Designing a minibinder against a DUF2384 domain protein

The binder covers a largely helical surface of a DUF2384 domain-containing protein from the Telluria group. One side is a helix near the target's N-terminus, with hydrophobic and charged side chains. The other is formed by a later helix, the loop before it and the C-terminal tail.

Target sequence: MEPIRESNKRLLAEFAVKERKRIVELAASGQLVELVRMAEQLGVTPQAVLDAEATCRIFSLEGINGKLYPAFYASTRLNRVLLEAVSSRLDRLPGASKWQFFTTPRLSLGGKTPIEALEAGENDLVVAAAAAFMEG

Starting binder, 77 residues: MSLRERLAELVIDYIAEMYPEPLSEEKIEELRKAFYAALGSPEEFERTYYSIIRKLRVPAPYSSPLLEYIEKVFKEE

Modelled complex:
Amino acid sequence: MEPIRESNKRLLAEFAVKERKRIVELAASGQLVELVRMAEQLGVTPQAVLDAEATCRIFSLEGINGKLYPAFYASTRLNRVLLEAVSSRLDRLPGASKWQFFTTPRLSLGGKTPIEALEAGENDLVVAAAAAFMEG
Amino acid sequence: MSLRERLAELVIDYIAEMYPEPLSEEKIEELRKAFYAALGSPEEFERTYYSIIRKLRVPAPYSSPLLEYIEKVFKEE
């Protein structure tokens, strides 16, 4: 029987590979975009994107070749002001944790992801979900 | 050891690996108590996880696969 710690190391290494592959796929599909592209999609300067990030209105993930930004900030199906307000409530959490919040189905949202719930206009529920996510 | 308890040990090992310095045995036992108290539901367990990584400022570079595994373990038990 393999020791638990060695089995854990192997499993965690597998998760790291899987996550890296997922980030590459999200970049290839345009769901994560680099700074200049994010700025173009938002119709702002790259500095405005950096300022938004510095104030937690948007976030980035660490990609293979630098920071990547969620393209959903430029979605025409979302209220950007509200999306940035929800993002701000996630405070200084790591970007990967914020991504997981926005993209994981949640029972409190009837099985919708927070992004899907925002698209459906369930704004108060998403704010409550963000508050619950931060509670600790 | 139950499957959920093994999950708690996995998450503790993850946190210890990501933390920039060795965690004391006291700290590890504190984490164990917190996660073992949260084995009742995936929501409670995940909330505990995020509270701890935020407090300790642990980076979470492969959070998606870990969280998927958490959900899988709770579904199977």
């Amino acid at each position: 029987m393999e020791p638990i710690r060695e089995s854990n190391k192997r499993l965690l290494a597998e998760f790291a590979v899987k996550e890296r592959k997922r980030i590459v796929e999200l970049a290839a599909s345009g769901q994560l975009v680099e700074l200049v592209r994010m700025a173009e999609q938002l119709g702002v300067t790259p500095q405005a994107v950096l300022d938004a990030e510095a104030t937690c209105r948007i976030f980035s993930l660490e990609g293979i070749n630098g920071k990547l930004y969620p393209a959903f900030y430029a979605s025409t199906r979302l209220n950007r002001v509200l999306l940035e307000a929800v993002s701000s409530r996630l405070d200084r959490l790591p970007g990967a944790s914020k991504w997981q919040f926005f993209t994981t189905p949640r029972l409190s949202l009837g099985g919708k992801t927070p992004i899907e719930a925002l698209e459906a206009g369930e704004n108060d529920l998403v704010v409550a979900a963000a508050a619950a996510f931060m509670e600790g | 050891m139950s499957l959920r308890e093994r999950l708690a040990e996995l998450v503790i090992d993850y946190i210890a690996e990501m933390y920039p310095e060795p965690l004391s045995e006291e700290k590890i036992e504190e984490l164990r108590k917190a996660f073992y108290a949260a084995l009742g539901s995936p929501e409670e367990f995940e909330r505990t996880y995020y509270s701890i990584i935020r407090k300790l400022r642990v980076p979470a570079p492969y959070s998606s696969p870990l969280l998927e595994y958490i959900e899988k373990v709770f579904k199977e038990e």

All structures and effects here are computed, so each verdict comes from a predicted interface and none from an experiment. Every variant mutates the template, the best binder so far.

1. What happens with P65A and E68R, in the binder's fourth helix? Pro65 rests against target Phe15, Lys18 and Glu19, while Glu68 forms a salt bridge with target Arg22. The variant scores below the template. Ala65 reaches only Phe15, and Arg68 puts a positive charge beside Arg22, so lost packing and repulsion may both contribute.

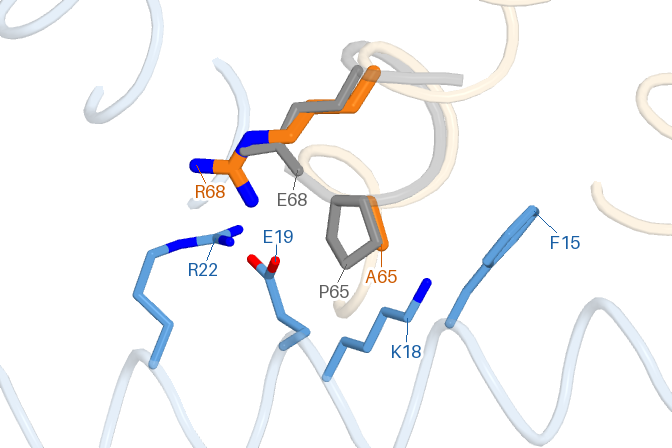
P65A and E68R near target Phe15, Lys18, Glu19 and Arg22, with old side chains gray, new ones orange and target residues blue. Dashes in these pictures mark polar contacts in a single prediction; a bond that most other predictions lack is treated as absent in the text.

2. How does P65L fare with E68R, replacing the same proline contacts and salt bridge? This pair also underperforms in silico. Leu65 keeps proline's partners, but Arg68 finds no lasting contact. The missing salt bridge is a plausible shared cause, though neither variant isolates it.

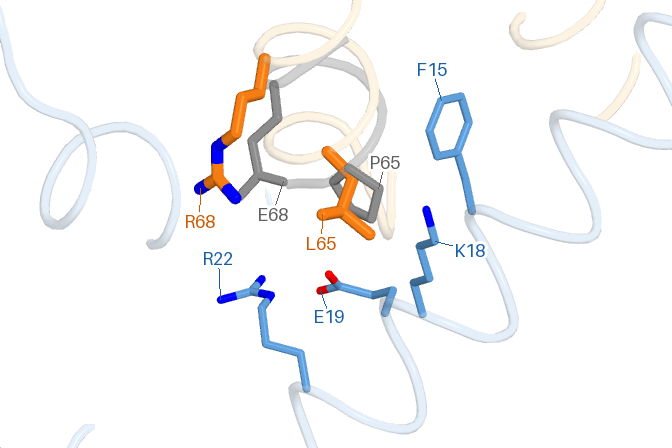
P65L and E68R beside target Phe15, Lys18, Glu19 and Arg22.

3. What about E17D and R47I? Glu17, in the first helix, grazes target Leu12, and Arg47, in the third, brushes target Ala132 and Glu135. Together the mutations are predicted to be damaging. Asp17 makes no stable contact, Ile47 skims target Gly136, and binder Asp13 gains a salt bridge to target Arg5. These changes do not explain the decline.

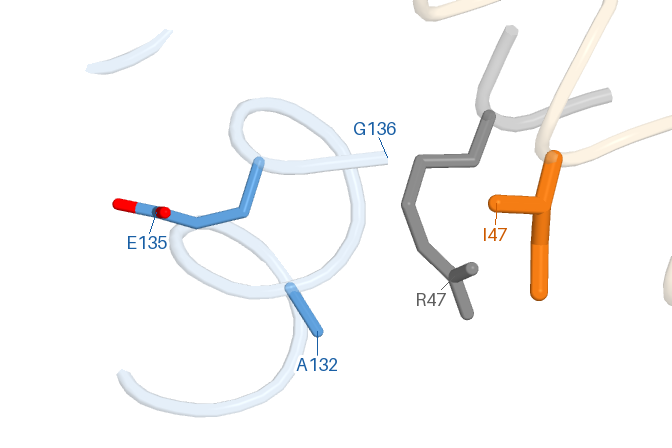
R47I near target Ala132, Glu135 and Gly136.

4. How do M18Q and S64R compare with the template? Met18, in the first helix, has no regular target partner, while Ser64, in the fourth, touches target Arg22 and hydrogen-bonds to target Gln100. The variant outperforms the template in silico and replaces it. Gln18 stays off the interface. Arg64 adds hydrogen bonds to target Thr103, which may outweigh repulsion from Arg22, although the credit cannot be divided between the mutations.

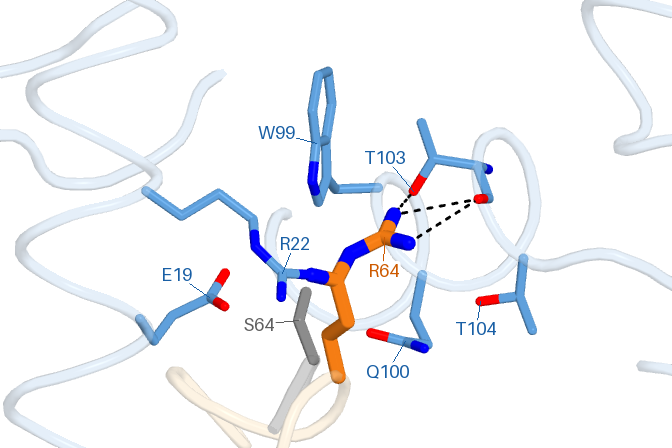
S64R among target Glu19, Arg22, Gln100 and Thr103.

5. What does R54A do? Arg54, in the third helix, lies against target Leu93 and hydrogen-bonds to the backbone of target Phe133, Met134 and Gly136. The variant scores below the template. Ala54 retains only Leu93, and binder Ser51 and Arg64 also lose hydrogen bonds. In this template, arginine probably helps hold the target's tail.

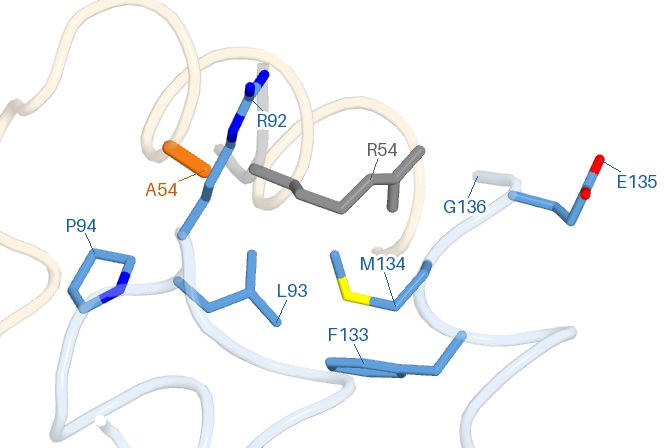
R54A with target Leu93, Phe133, Met134 and Gly136.

6. What follows from S63E, in the loop before the fourth helix? Ser63 contacts target Gln100. The mutation is predicted to be advantageous and is carried forward. Glu63 sits against target Ala96 and Ser97, hydrogen-bonding to the latter, and binder Tyr50 and Ile53 gain contacts with target Ser97 and Pro94. The longer, acidic side chain seems to seat this region better.

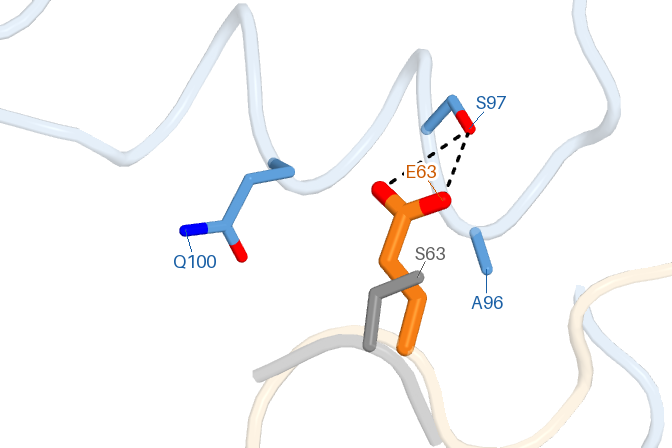
S63E beside target Ala96, Ser97 and Gln100.

7. How does the interface respond to L66F? Leu66, in the fourth helix, leans on target Phe15. The variant underperforms in silico. Phe66 meets the same residue, but binder Glu68 loses a salt bridge to target Lys18. The bulkier ring may nudge the helix without finding any new partner.

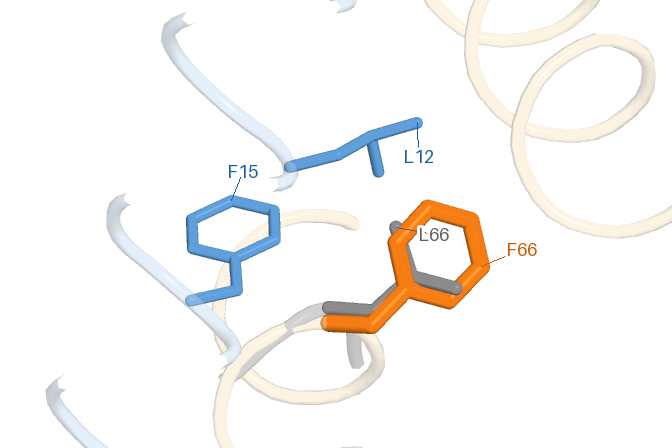
L66F near target Leu12 and Phe15.

8. What is the effect of R64W? Arg64 lies alongside target Arg22 and hydrogen-bonds to target Gln100 and Thr103. The variant scores far below the template. Trp64 touches a broad patch, including target Ile23, Leu26, Leu61 and Trp99, but gives up the bonds to Gln100 and Thr103. Fitting the large ring probably displaces the binder, so more contact need not mean a better interface.

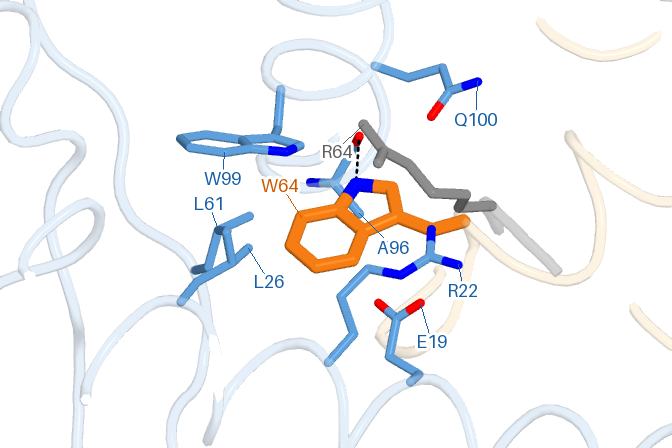
R64W among target Glu19, Arg22, Leu26, Leu61, Ala96, Trp99 and Gln100.

9. What about P61R, at a loop position that only brushes target Glu19? The variant outperforms the template in silico and takes its place. Arg61 makes only glancing contact with target Glu19 and Glu62. Attraction to these acidic residues or a more flexible loop could help, but the contacts do not settle the cause.

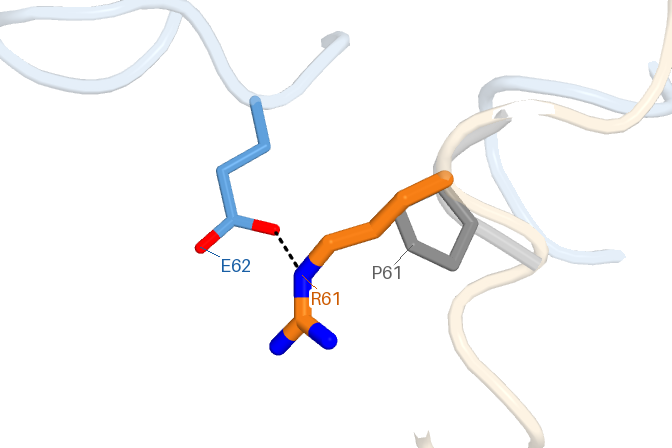
P61R near target Glu62.

10. How does P59A fare in the same loop? Pro59 lightly touches target Pro94 and Ala96. The mutation is predicted to be tolerated, scoring about level with the template, which is kept. Ala59 still grazes Pro94, suggesting that the proline ring contributes little.

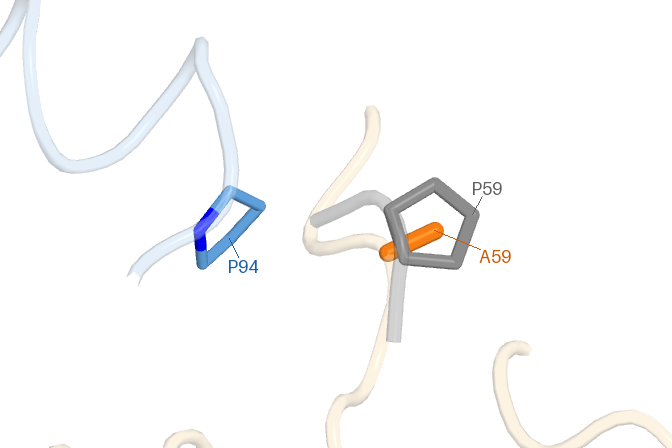
P59A beside target Pro94.

11. And R57N, where the loop residue Arg57 skims target Arg92? The variant scores about the same, and the template stays. Asn57 has no consistent target contact, so the original touch appears dispensable here.

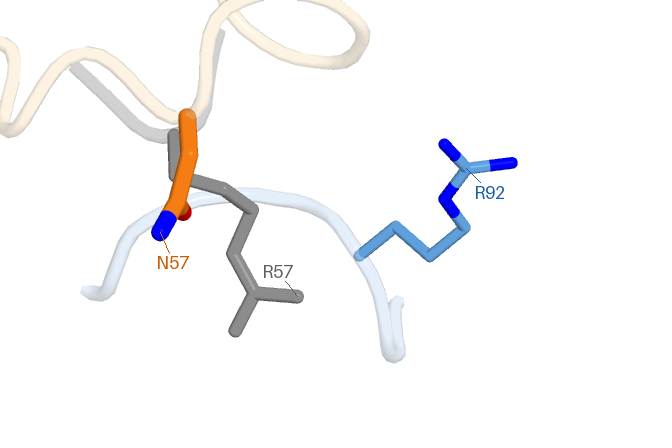
R57N near target Arg92.

12. What happens with E63M? Glu63 rests on target Ser97 and hydrogen-bonds to it. The mutation is predicted to be severely damaging. Met63 touches target Ser97 and Gln100 without that bond, and binder Tyr50, Ile53 and Arg54 each lose a contact. Similar length evidently cannot stand in for the carboxylate.

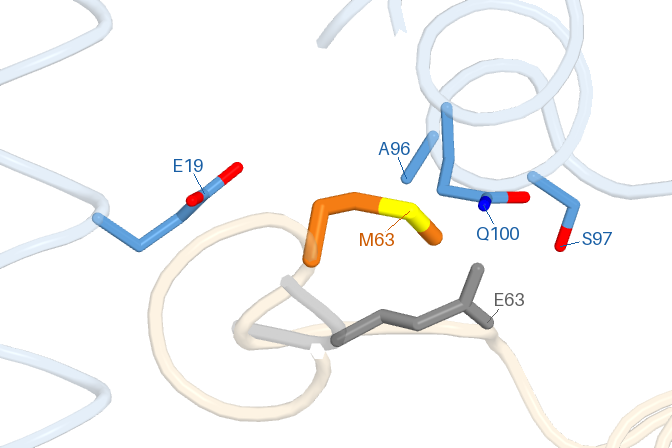
E63M with target Glu19, Ala96, Ser97 and Gln100.

13. How do Y50R and R64D work together? Tyr50, in the third helix, lies against target Ser97 and Phe133, while Arg64 touches target Arg22 and hydrogen-bonds to Gln100 and Thr103. The pair scores far below the template. Arg50 keeps Phe133 and bonds to Gln100 but leaves Ser97. Asp64 forms a salt bridge with Arg22, yet loses Gln100 and Thr103 and sits near the equally negative target Glu19. Either the missing aromatic ring or aspartate's short reach could be responsible.

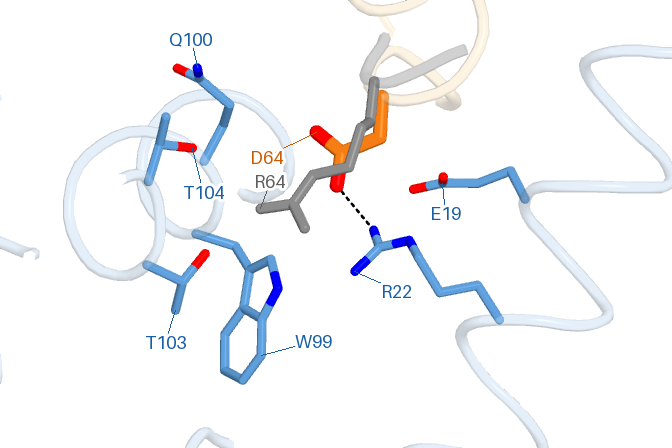
R64D among target Glu19, Arg22, Gln100 and Thr103.

14. What about R54A with R64E? Arg54 now contacts target Arg92 and Leu93, and Arg64 still lies by target Arg22, bonded to Gln100 and Thr103. The combination is predicted to be advantageous and becomes the template. Ala54 touches Arg92. Glu64, though near target Glu19, forms a salt bridge with Arg22 and, unlike aspartate, still reaches Gln100. Since R54A alone scored lower earlier, Glu64 is a tempting explanation, but the template has changed since then, and Arg54 had already lost its bonds to the tail.

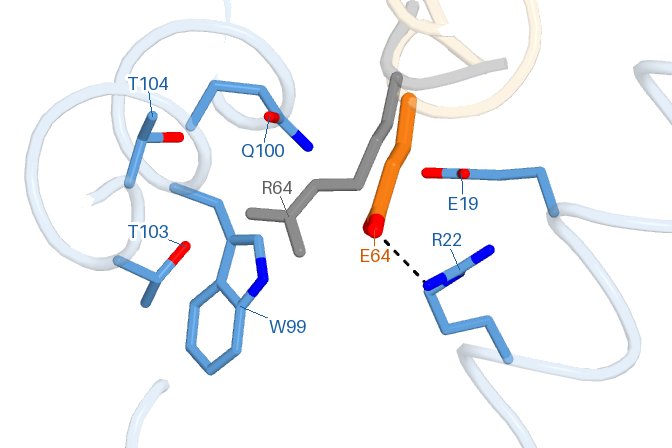
R64E among target Glu19, Arg22, Gln100 and Thr103.

15. What does swapping acid for amide do in E63Q? Glu63 contacts target Ala96 and Ser97, with a hydrogen bond to the serine. The variant underperforms in silico by a wide margin. Gln63 preserves these interactions, although binder Arg57 and Glu64 lose contact with target Arg92 and Gln100. The direct contacts do not explain the drop, which suggests that the negative charge itself matters.

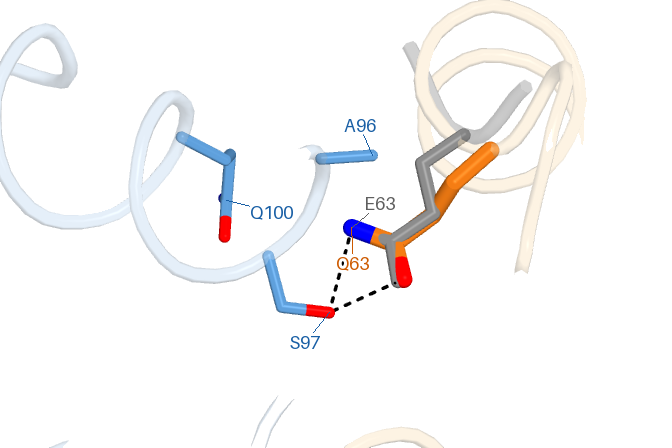
E63Q beside target Ala96, Ser97 and Gln100.

16. How does E63A fare, trimming the side chain that meets target Ala96 and Ser97? It scores far below the template. Ala63 touches only target Gln100, as the original serine did, while binder Tyr50 and Ile53 let go of target Ser97 and Pro94. This fits the idea that glutamate positions the neighbouring helix as well.

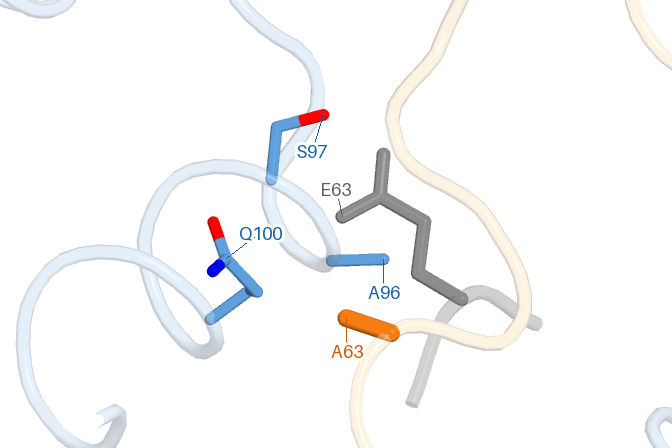
E63A beside target Ala96, Ser97 and Gln100.

17. What comes of A54Q and P65Y? Ala54 touches target Arg92, and Pro65 sits against target Phe15, Lys18 and Glu19. The pair is predicted to be strongly damaging. Gln54 shifts to target Leu93, and Tyr65 keeps proline's partners while adding a hydrogen bond to the Lys18 backbone. Binder Tyr50 and Arg57 lose contacts. Proline may help shape the start of its helix, but either mutation could be the cause.

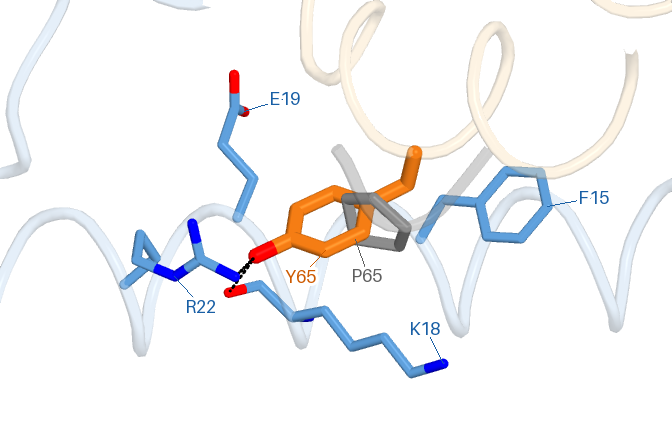
P65Y near target Phe15, Lys18, Glu19 and Arg22.

The best design overall is variant 14, which differs from the start by M18Q, R54A, P61R, S63E and S64E. It scores far above the starting binder, and its interface is predicted with confidence.

Final binder: MSLRERLAELVIDYIAEQYPEPLSEEKIEELRKAFYAALGSPEEFERTYYSIIAKLRVPARYEEPLLEYIEKVFKEE

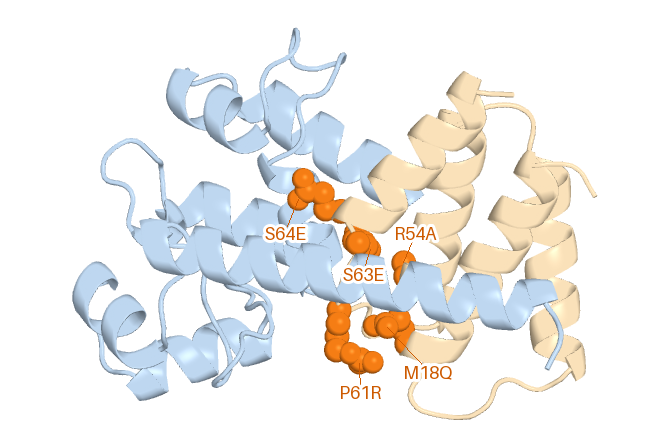
The final complex, with the target pale blue, the binder pale orange and side chains that differ from the start as orange spheres.

The predictions favor a hydrophobic cover for target Leu11, Leu12 and Phe15, supplied by binder Leu10, Tyr14, Tyr62, Pro65, Leu66 and Tyr69. Across the site, binder Tyr50 and Ile53 meet target Phe133 and Pro94. Of these positions, only 66 is tested alone, and leucine is preferred to phenylalanine.

The clearest predicted requirement is glutamate at binder position 63, hydrogen-bonded to target Ser97. Serine scores lower, and methionine, glutamine and alanine much lower. Glutamates at binder positions 64 and 68 pair with target Arg22, though their support comes from combined mutations, and arginine also serves at 64. Arginine is favored over proline at 61, positions 57 and 59 tolerate the changes tried, and the value of alanine at 54 depends on its context.

The predictions argue against removing the charge at 63 or placing large rings at 64 or 66. With less certainty, since these changes never come alone, they also discourage replacing Tyr50 or Pro65 and reversing the charge at 68.